# Substitutions in a nanobody directed at a DUF4160 domain-containing protein

Target, a DUF4160 domain-containing protein: MPEISRFYGIVIKMFFKPKEHEPSHIHALYGEYVGIFDLQSMEMTEGDLPKKAQELIKEWLYKNQEELLKMWETQKLRKLPPL

Starting nanobody (VHH): EVQLVESGGGVVQPGGSLRLSCAASGFTISIYAMYWYRQAAGIERELIASISFRGIIYYVKSVKGRFTISRDNSENTMYLQMNSLRAEDTGLYYCAKRPISRRGGRYIIEERIFYWGQGTLVTVSS

Here is the predicted structure of the unmutated complex.
Amino acid sequence: MPEISRFYGIVIKMFFKPKEHEPSHIHALYGEYVGIFDLQSMEMTEGDLPKKAQELIKEWLYKNQEELLKMWETQKLRKLPPL
Amino acid sequence: EVQLVESGGGVVQPGGSLRLSCAASGFTISIYAMYWYRQAAGIERELIASISFRGIIYYVKSVKGRFTISRDNSENTMYLQMNSLRAEDTGLYYCAKRPISRRGGRYIIEERIFYWGQGTLVTVSS
């Protein structure tokens, strides 16, 4: 699963799942914590990330939403700038 | 064991209403995202609505304003209220859960695809 970005100990990954009809999303890892964020709402849909990590991720998502949605649609993943 | 059982499907006229239920067992729905999908004949399943573990709700444009997702945590059941039904709403309706579990206070991503119910059929016809 490709790493899309990394900042402040947070790792952002995007699943390559062409057979699933999931809402567009990313996975965020911070130490042992994990969260799934919806790309449309930019909210954590499930997970246990600390609040500060969630706020940093939301800030990064806000800056990168259009490109992330494009990557999800095309399934052509690339690294994006850190926060 | 995770199980999802849909019910409430049936035959209605255009403009009618139905309420679908998704009874869950083997997990507590209040701490996971839950999803409604539908599948018309000859096409792939499509997401129509979702509710996050914190109650954030999403609808696709074709059902927004007509369908309402909700859940009753005491009954461990998710609902889909469908109003102003149209012929194009005909299909098999599924509820689903992401392959994620909570163990030892942590969320763990499982190595499998979504959990699905068996579906409940909705037919909108004159």

The site on the target combines strand residues, including H25, H27, I36 and T45 to G47, with loop residues such as H21 to P23, E43, M44 and D48. It mixes acidic side chains with histidines and small nonpolar patches. In the starting design, CDR2 lies along target E43 to E46, CDR3 reaches across the strands, and CDR1 and framework residues meet the loop at target H21 to P23.

Each variant is compared with the template, the best design up to that point. All structures, and all gains, losses and ties in binding, are computed rather than measured. Numbering is sequential along each chain and follows no antibody scheme.

## 1. R98T

R98T is predicted to leave the binder's hold on the target far looser than the template's. In CDR3, R98 forms a salt bridge with target E46, hydrogen bonds to target H25, and lies against both and target I36. Threonine is short and uncharged, so it probably cannot replace these interactions, and the variant has no reliable binding pose. R98 stays.

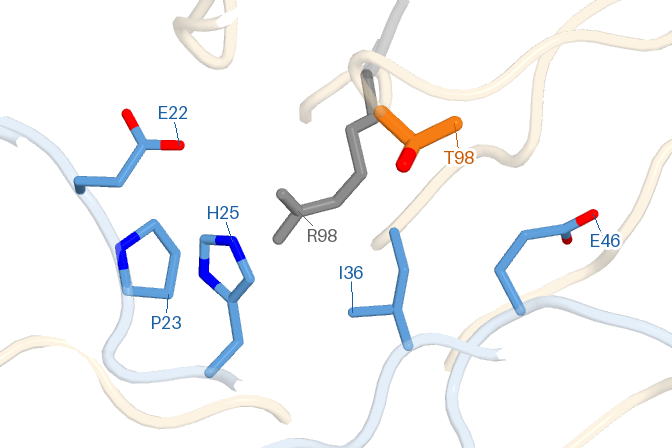
R98T, with the old side chain in gray, the new one in orange, and target E22, P23, H25, I36 and E46 in blue. The close-ups each come from a single predicted structure, whose polar contacts are dashed; a bond that most other predictions lack is treated as absent in the text.

## 2. Y32A

Compared with the template, the Y32A variant is predicted to bind worse. Y32 in CDR1 only grazes target E46, so direct contact hardly explains the loss. The ring may help shape the loop, but the alanine variant cannot be placed with confidence. Y32 is retained.

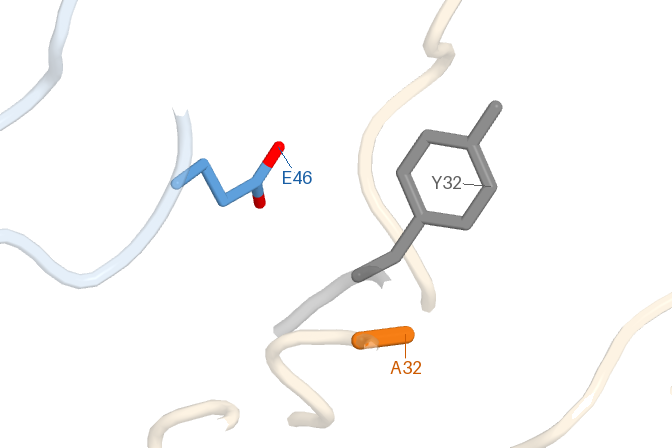
Y32A beside target E46.

## 3. R98L

Predicted binding with R98L worsens sharply. Leucine could in principle rest against target I36, as arginine does, but it offers neither a charge for target E46 nor a hydrogen bond for target H25. No dependable complex emerges, which suggests that a branched hydrocarbon is a poor stand-in here. The template is unchanged.

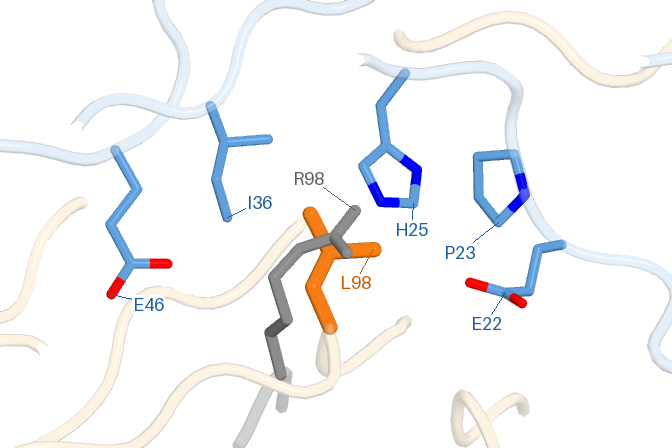
R98L among target E22, P23, H25, I36 and E46.

## 4. F53T

For F53T, the computed binding verdict is unfavorable. F53 in CDR2 covers target M44, T45 and E46, and its backbone hydrogen bonds to that of target T45. The much smaller threonine presumably covers less of this stretch, although the variant's pose is uncertain. F53 is kept.

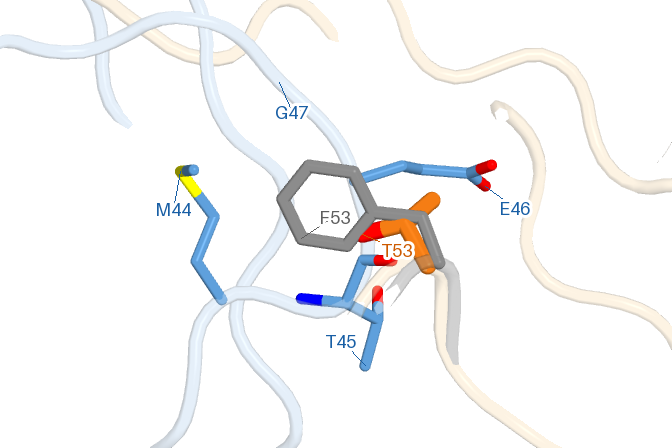
F53T, with the variant laid onto the template's pose, beside target M44, T45, E46 and G47.

## 5. I113K

I113K tightens the modelled hold on the target. I113 in CDR3 makes no consistent target contact, whereas K113 rests against target K19. Both lysines are positive, so this is no salt bridge. The benefit may come from contact between their long aliphatic stems, or from added positive charge near an acidic site. I113K is carried forward.

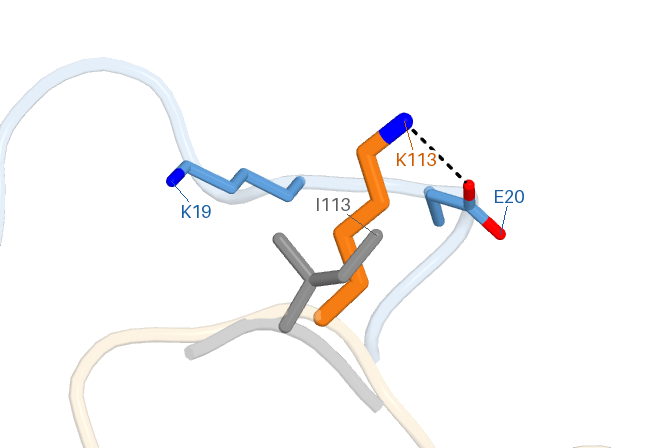
I113K near target K19 and E20.

## 6. R98H

Against the new template, the R98H variant is computed to bind far worse. Here R98 forms salt bridges with both target E22 and E46. Histidine still touches target H25, I36 and E46 but makes neither bridge, as fits a shorter, mostly neutral side chain.

Binder Y37, I100 and I109 gain contacts with target P23, I36 and F15, respectively, while binder L47 leaves target P23. The extra packing apparently cannot offset the lost charge pairing, and R98 stays.

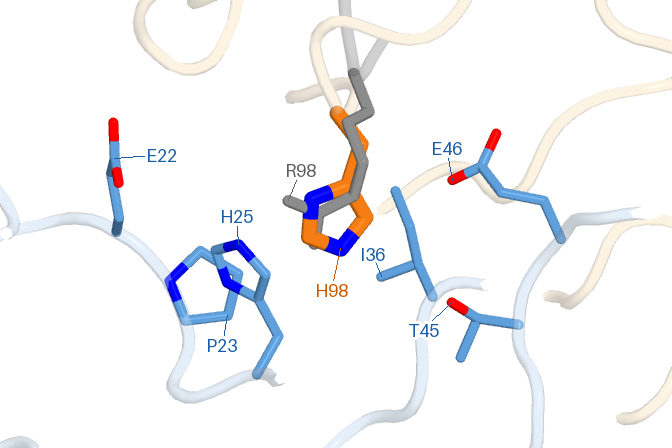
R98H among target E22, P23, H25, I36, T45 and E46.

## 7. R54K

Predicted binding with R54K holds about level. R54 in CDR2 hydrogen bonds to Q54 on a target helix, while lysine finds no lasting partner. That bond seems to contribute little, at least when the positive charge is preserved. The template keeps R54.

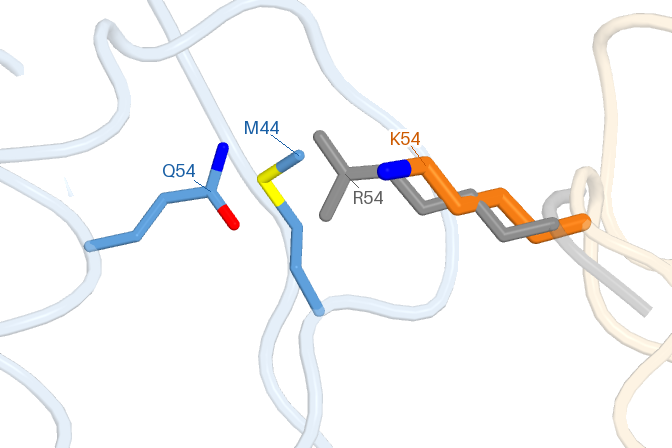
R54K near target M44 and Q54.

## 8. S52Y

The modelled effect of S52Y on binding is unfavorable. At this CDR2 position, tyrosine touches target T45 just as serine does and adds no partner. Meanwhile, the backbone hydrogen bond between binder F53 and target T45 disappears, suggesting that fitting the phenol into this template displaces the neighboring backbone. The substitution is not adopted.

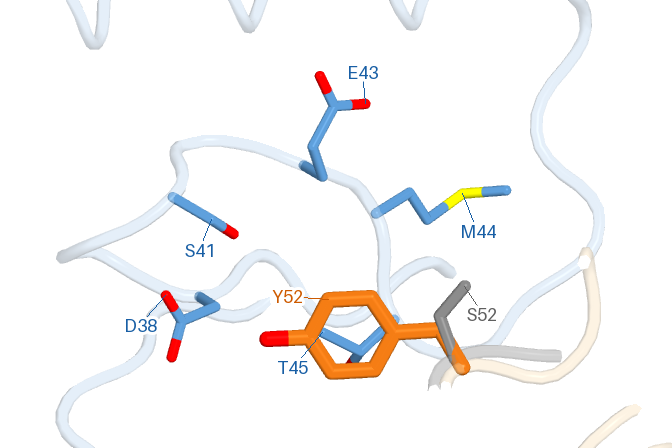
S52Y facing target D38, S41, E43, M44 and T45.

## 9. Y107L

Y107L is expected to loosen the binder's hold. Y107 in CDR3 lies over target G47 and D48, with a backbone hydrogen bond to the latter. Leucine instead contacts target V34 and E46. Binder A33 gains packing against target E46, but binder R106 loses target Y33. The new contacts seem a poor exchange for the attachment at target D48, and Y107 remains.

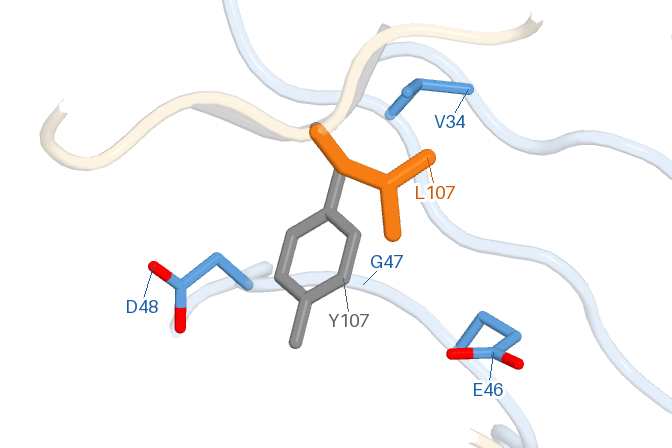
Y107L beside target V34, E46, G47 and D48.

## 10. S52H

The S52H variant is predicted to bind worse than the template. Histidine keeps the contact with target T45, and binder A33 settles against target E46. However, two backbone hydrogen bonds are lost, from binder F53 to target T45 and from binder Y107 to target D48. The first loss also accompanies S52Y, making it a plausible shared cause. S52H is set aside.

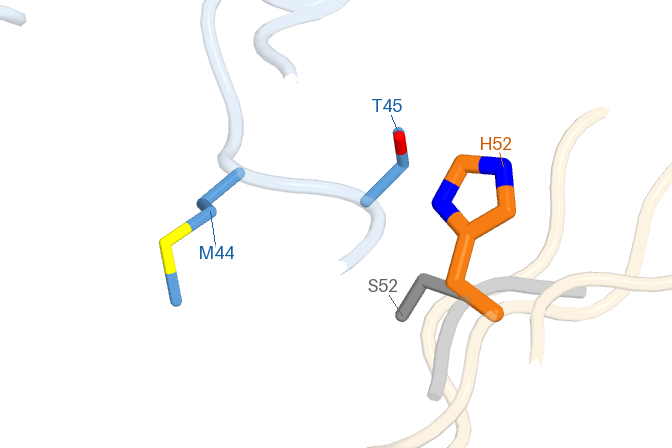
S52H next to target M44 and T45.

## 11. R98M

Computed binding with R98M worsens. Methionine preserves the packing against target H25, I36 and E46 but cannot form the salt bridges to target E22 and E46. Binder Y37 replaces L47 against target P23, and binder I100 reaches target I36. Binder R106 loses target Y33, and binder Y107 loses its bond to target D48.

The penalty is milder than with threonine, leucine or histidine, perhaps because a long, unbranched chain best imitates the stem of arginine. R98 is retained.

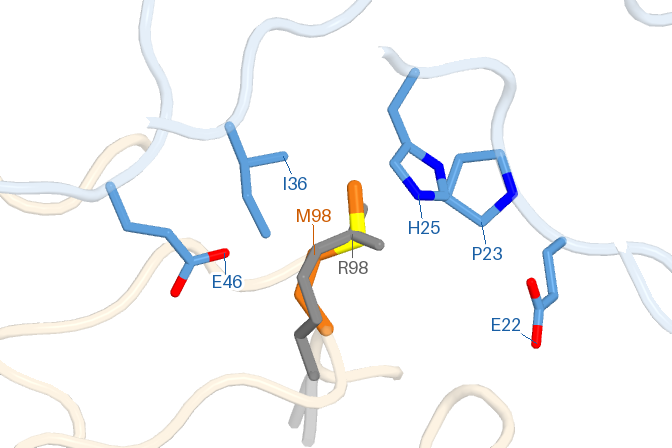
R98M among target E22, P23, H25, I36 and E46.

## 12. Y58L

For Y58L, the predicted binding verdict is favorable. Y58 in CDR2 has no stable contact with the target, whereas leucine sits against target S41. The more compact side chain probably fits this loop more readily than a rigid phenol does. Y58L joins I113K in the template.

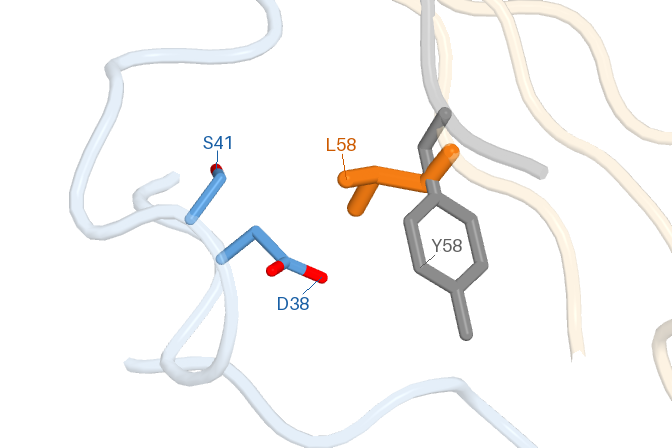
Y58L near target D38 and S41.

## 13. I100P

I100P leaves the modelled hold far looser. I100 in CDR3 leans on target E46, and the proline variant yields no trustworthy pose. Proline restricts the backbone and removes its amide hydrogen, so it may distort the loop that also presents binder R98 and Y107. I100 stays.

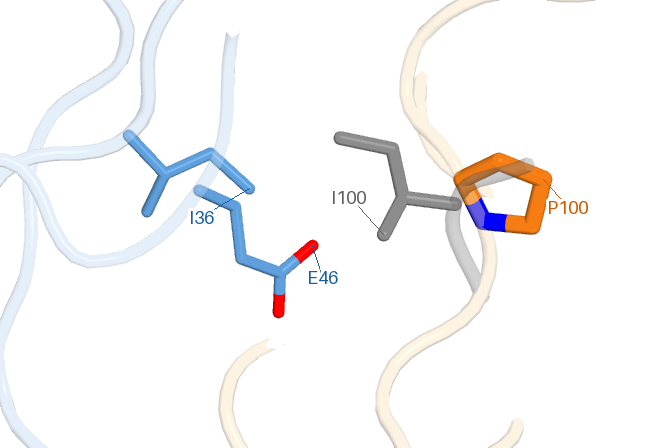
I100P beside target I36 and E46.

## 14. F114N

Relative to the template, the F114N variant is computed to bind worse. The F114 ring in CDR3 rests on target E22 and P23, and asparagine trades this packing for a hydrogen bond to target E22. Binder I109 gains target I36, while binder R98 loses its packing against target E46. A polar bond that competes with water is probably worth less here than the ring's broad surface. F114 is kept.

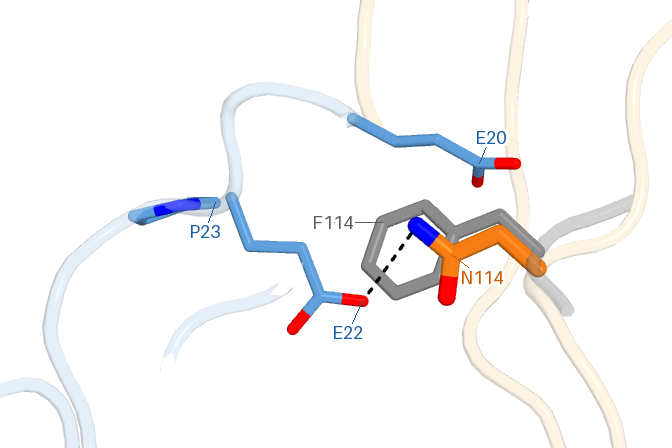
F114N beside target E20, E22 and P23.

## 15. S52F

Predicted binding with S52F improves. Serine touches only target T45, whereas phenylalanine spans target D38, E43 and T45. Binder R45 and I109 also gain contacts with target H21 and I36, respectively, although binder R98 loses packing against target E46 and binder Y107 loses its bond to target D48.

Unlike tyrosine and histidine, phenylalanine preserves the backbone bond between binder F53 and target T45. A ring without polar groups may sit better on the carbon portions of these target side chains. The other rings were tested before Y58L, however, so the smaller residue at binder position 58 could also matter. S52F is carried forward.

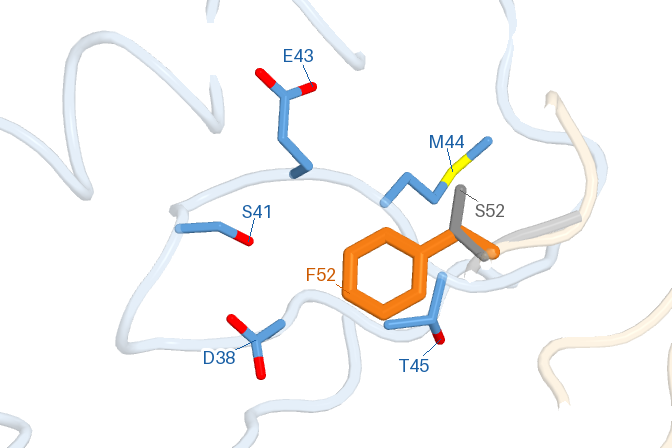
S52F facing target D38, S41, E43, M44 and T45.

## 16. F114N

On the template containing F52, the computed verdict on F114N is again unfavorable. Asparagine now only brushes target E22, where phenylalanine covers both target E22 and P23, and binder W116 loses contact with target H21.

Binder R98 gains a salt bridge to target E22, binder I100 reaches target I36, and binder Y107 recovers its bond to target D48. A loss despite these gains supports a role for the ring itself, and F114 stays.

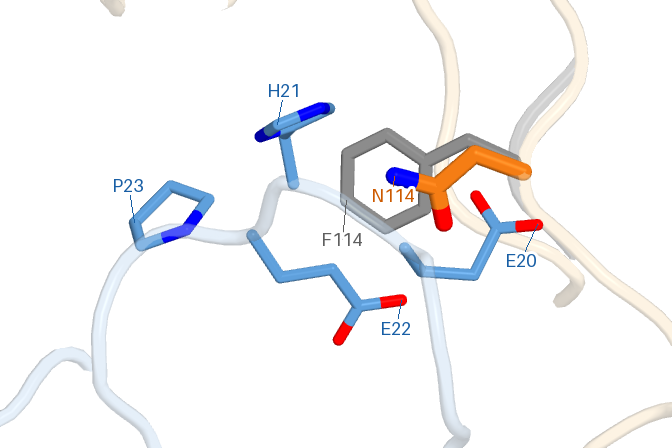
F114N beside target E20, H21, E22 and P23.

## 17. F52N

F52N is predicted to loosen the hold greatly. Asparagine keeps target T45 but gives up target D38 and E43. Binder A33 no longer lies against target T45, nor do binder Y37 and R45 against target H21.

Hydrogen bonds appear from binder E44 to target H21 and from binder Y107 to target D48, and binder W116 meets target E20. These apparently cannot make up for the lost packing, and F52 is retained.

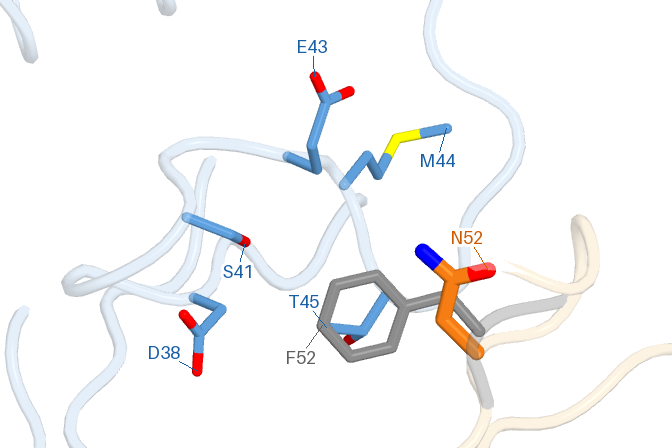
F52N facing target D38, S41, E43, M44 and T45.

## 18. Y107R

The Y107R variant is expected to bind far worse than the template. Tyrosine lies across target G47 and D48. Arginine might seem suited to the aspartate, yet the variant has no well-defined pose. Together with Y107L, this suggests that the surface at target G47 prefers a flat ring to a branched or flexible chain. Y107 remains.

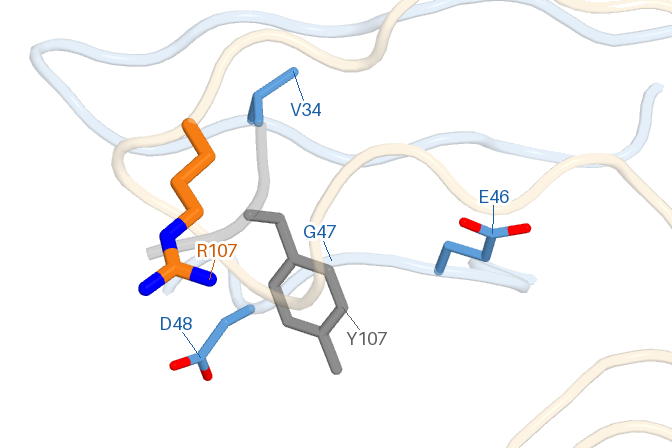
Y107R beside target V34, E46, G47 and D48.

## 19. F52R

Modelled binding with F52R worsens greatly. The substitution removes the ring that spans target D38, E43 and T45, and the variant cannot be positioned reliably. Although two of these residues are acidic, the patch appears to reward nonpolar coverage more than an opposite charge. F52 stays.

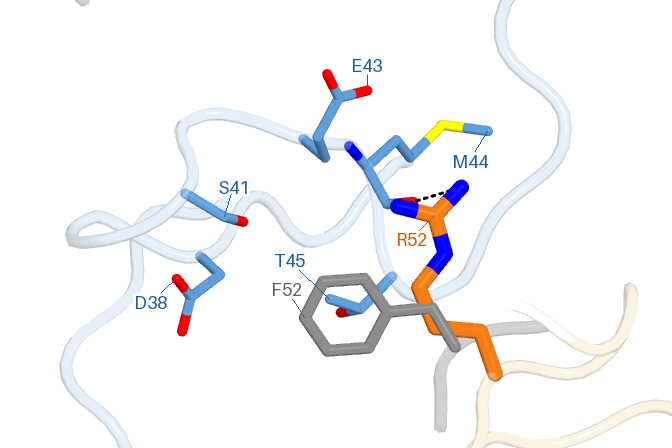
F52R facing target D38, S41, E43, M44 and T45.

## Best design

The best design combines S52F, Y58L and I113K. It is predicted to bind far better than the starting nanobody, and its interface is modelled with confidence.

Final sequence: EVQLVESGGGVVQPGGSLRLSCAASGFTISIYAMYWYRQAAGIERELIASIFFRGIILYVKSVKGRFTISRDNSENTMYLQMNSLRAEDTGLYYCAKRPISRRGGRYIIEERKFYWGQGTLVTVSS

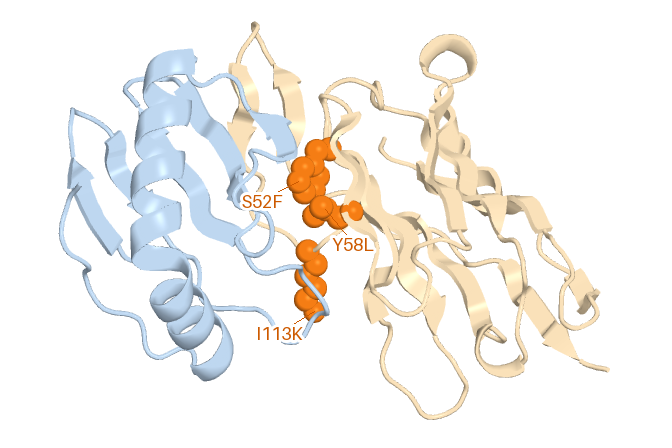
The final complex, with the target in pale blue, the binder in pale orange, and the side chains changed by S52F, Y58L and I113K as orange spheres.

## What the target favors in a binder

At the center of the site, the predictions favor arginine at binder position 98, where a long, positive side chain pairs with target E46, hydrogen bonds to target H25 and lies against target I36. In CDR2, they favor phenylalanines at 52 and 53 over the region around target T45, an intact backbone bond to that residue, and leucine at 58 against target S41.

In CDR3, the preferred residues are isoleucine at 100, tyrosine at 107 over target G47 and D48, lysine at 113 near target K19, and phenylalanine at 114 over target E22 and P23. Binder Y32 is worth keeping despite its scant contact, while binder position 54 accepts either arginine or lysine.

The predictions argue against replacing binder R98, placing proline at 100, or exchanging the rings at 52, 53, 107 and 114 for smaller side chains. They also disfavor arginine at 52 or 107, where aromatic packing serves better even though acidic target residues lie alongside.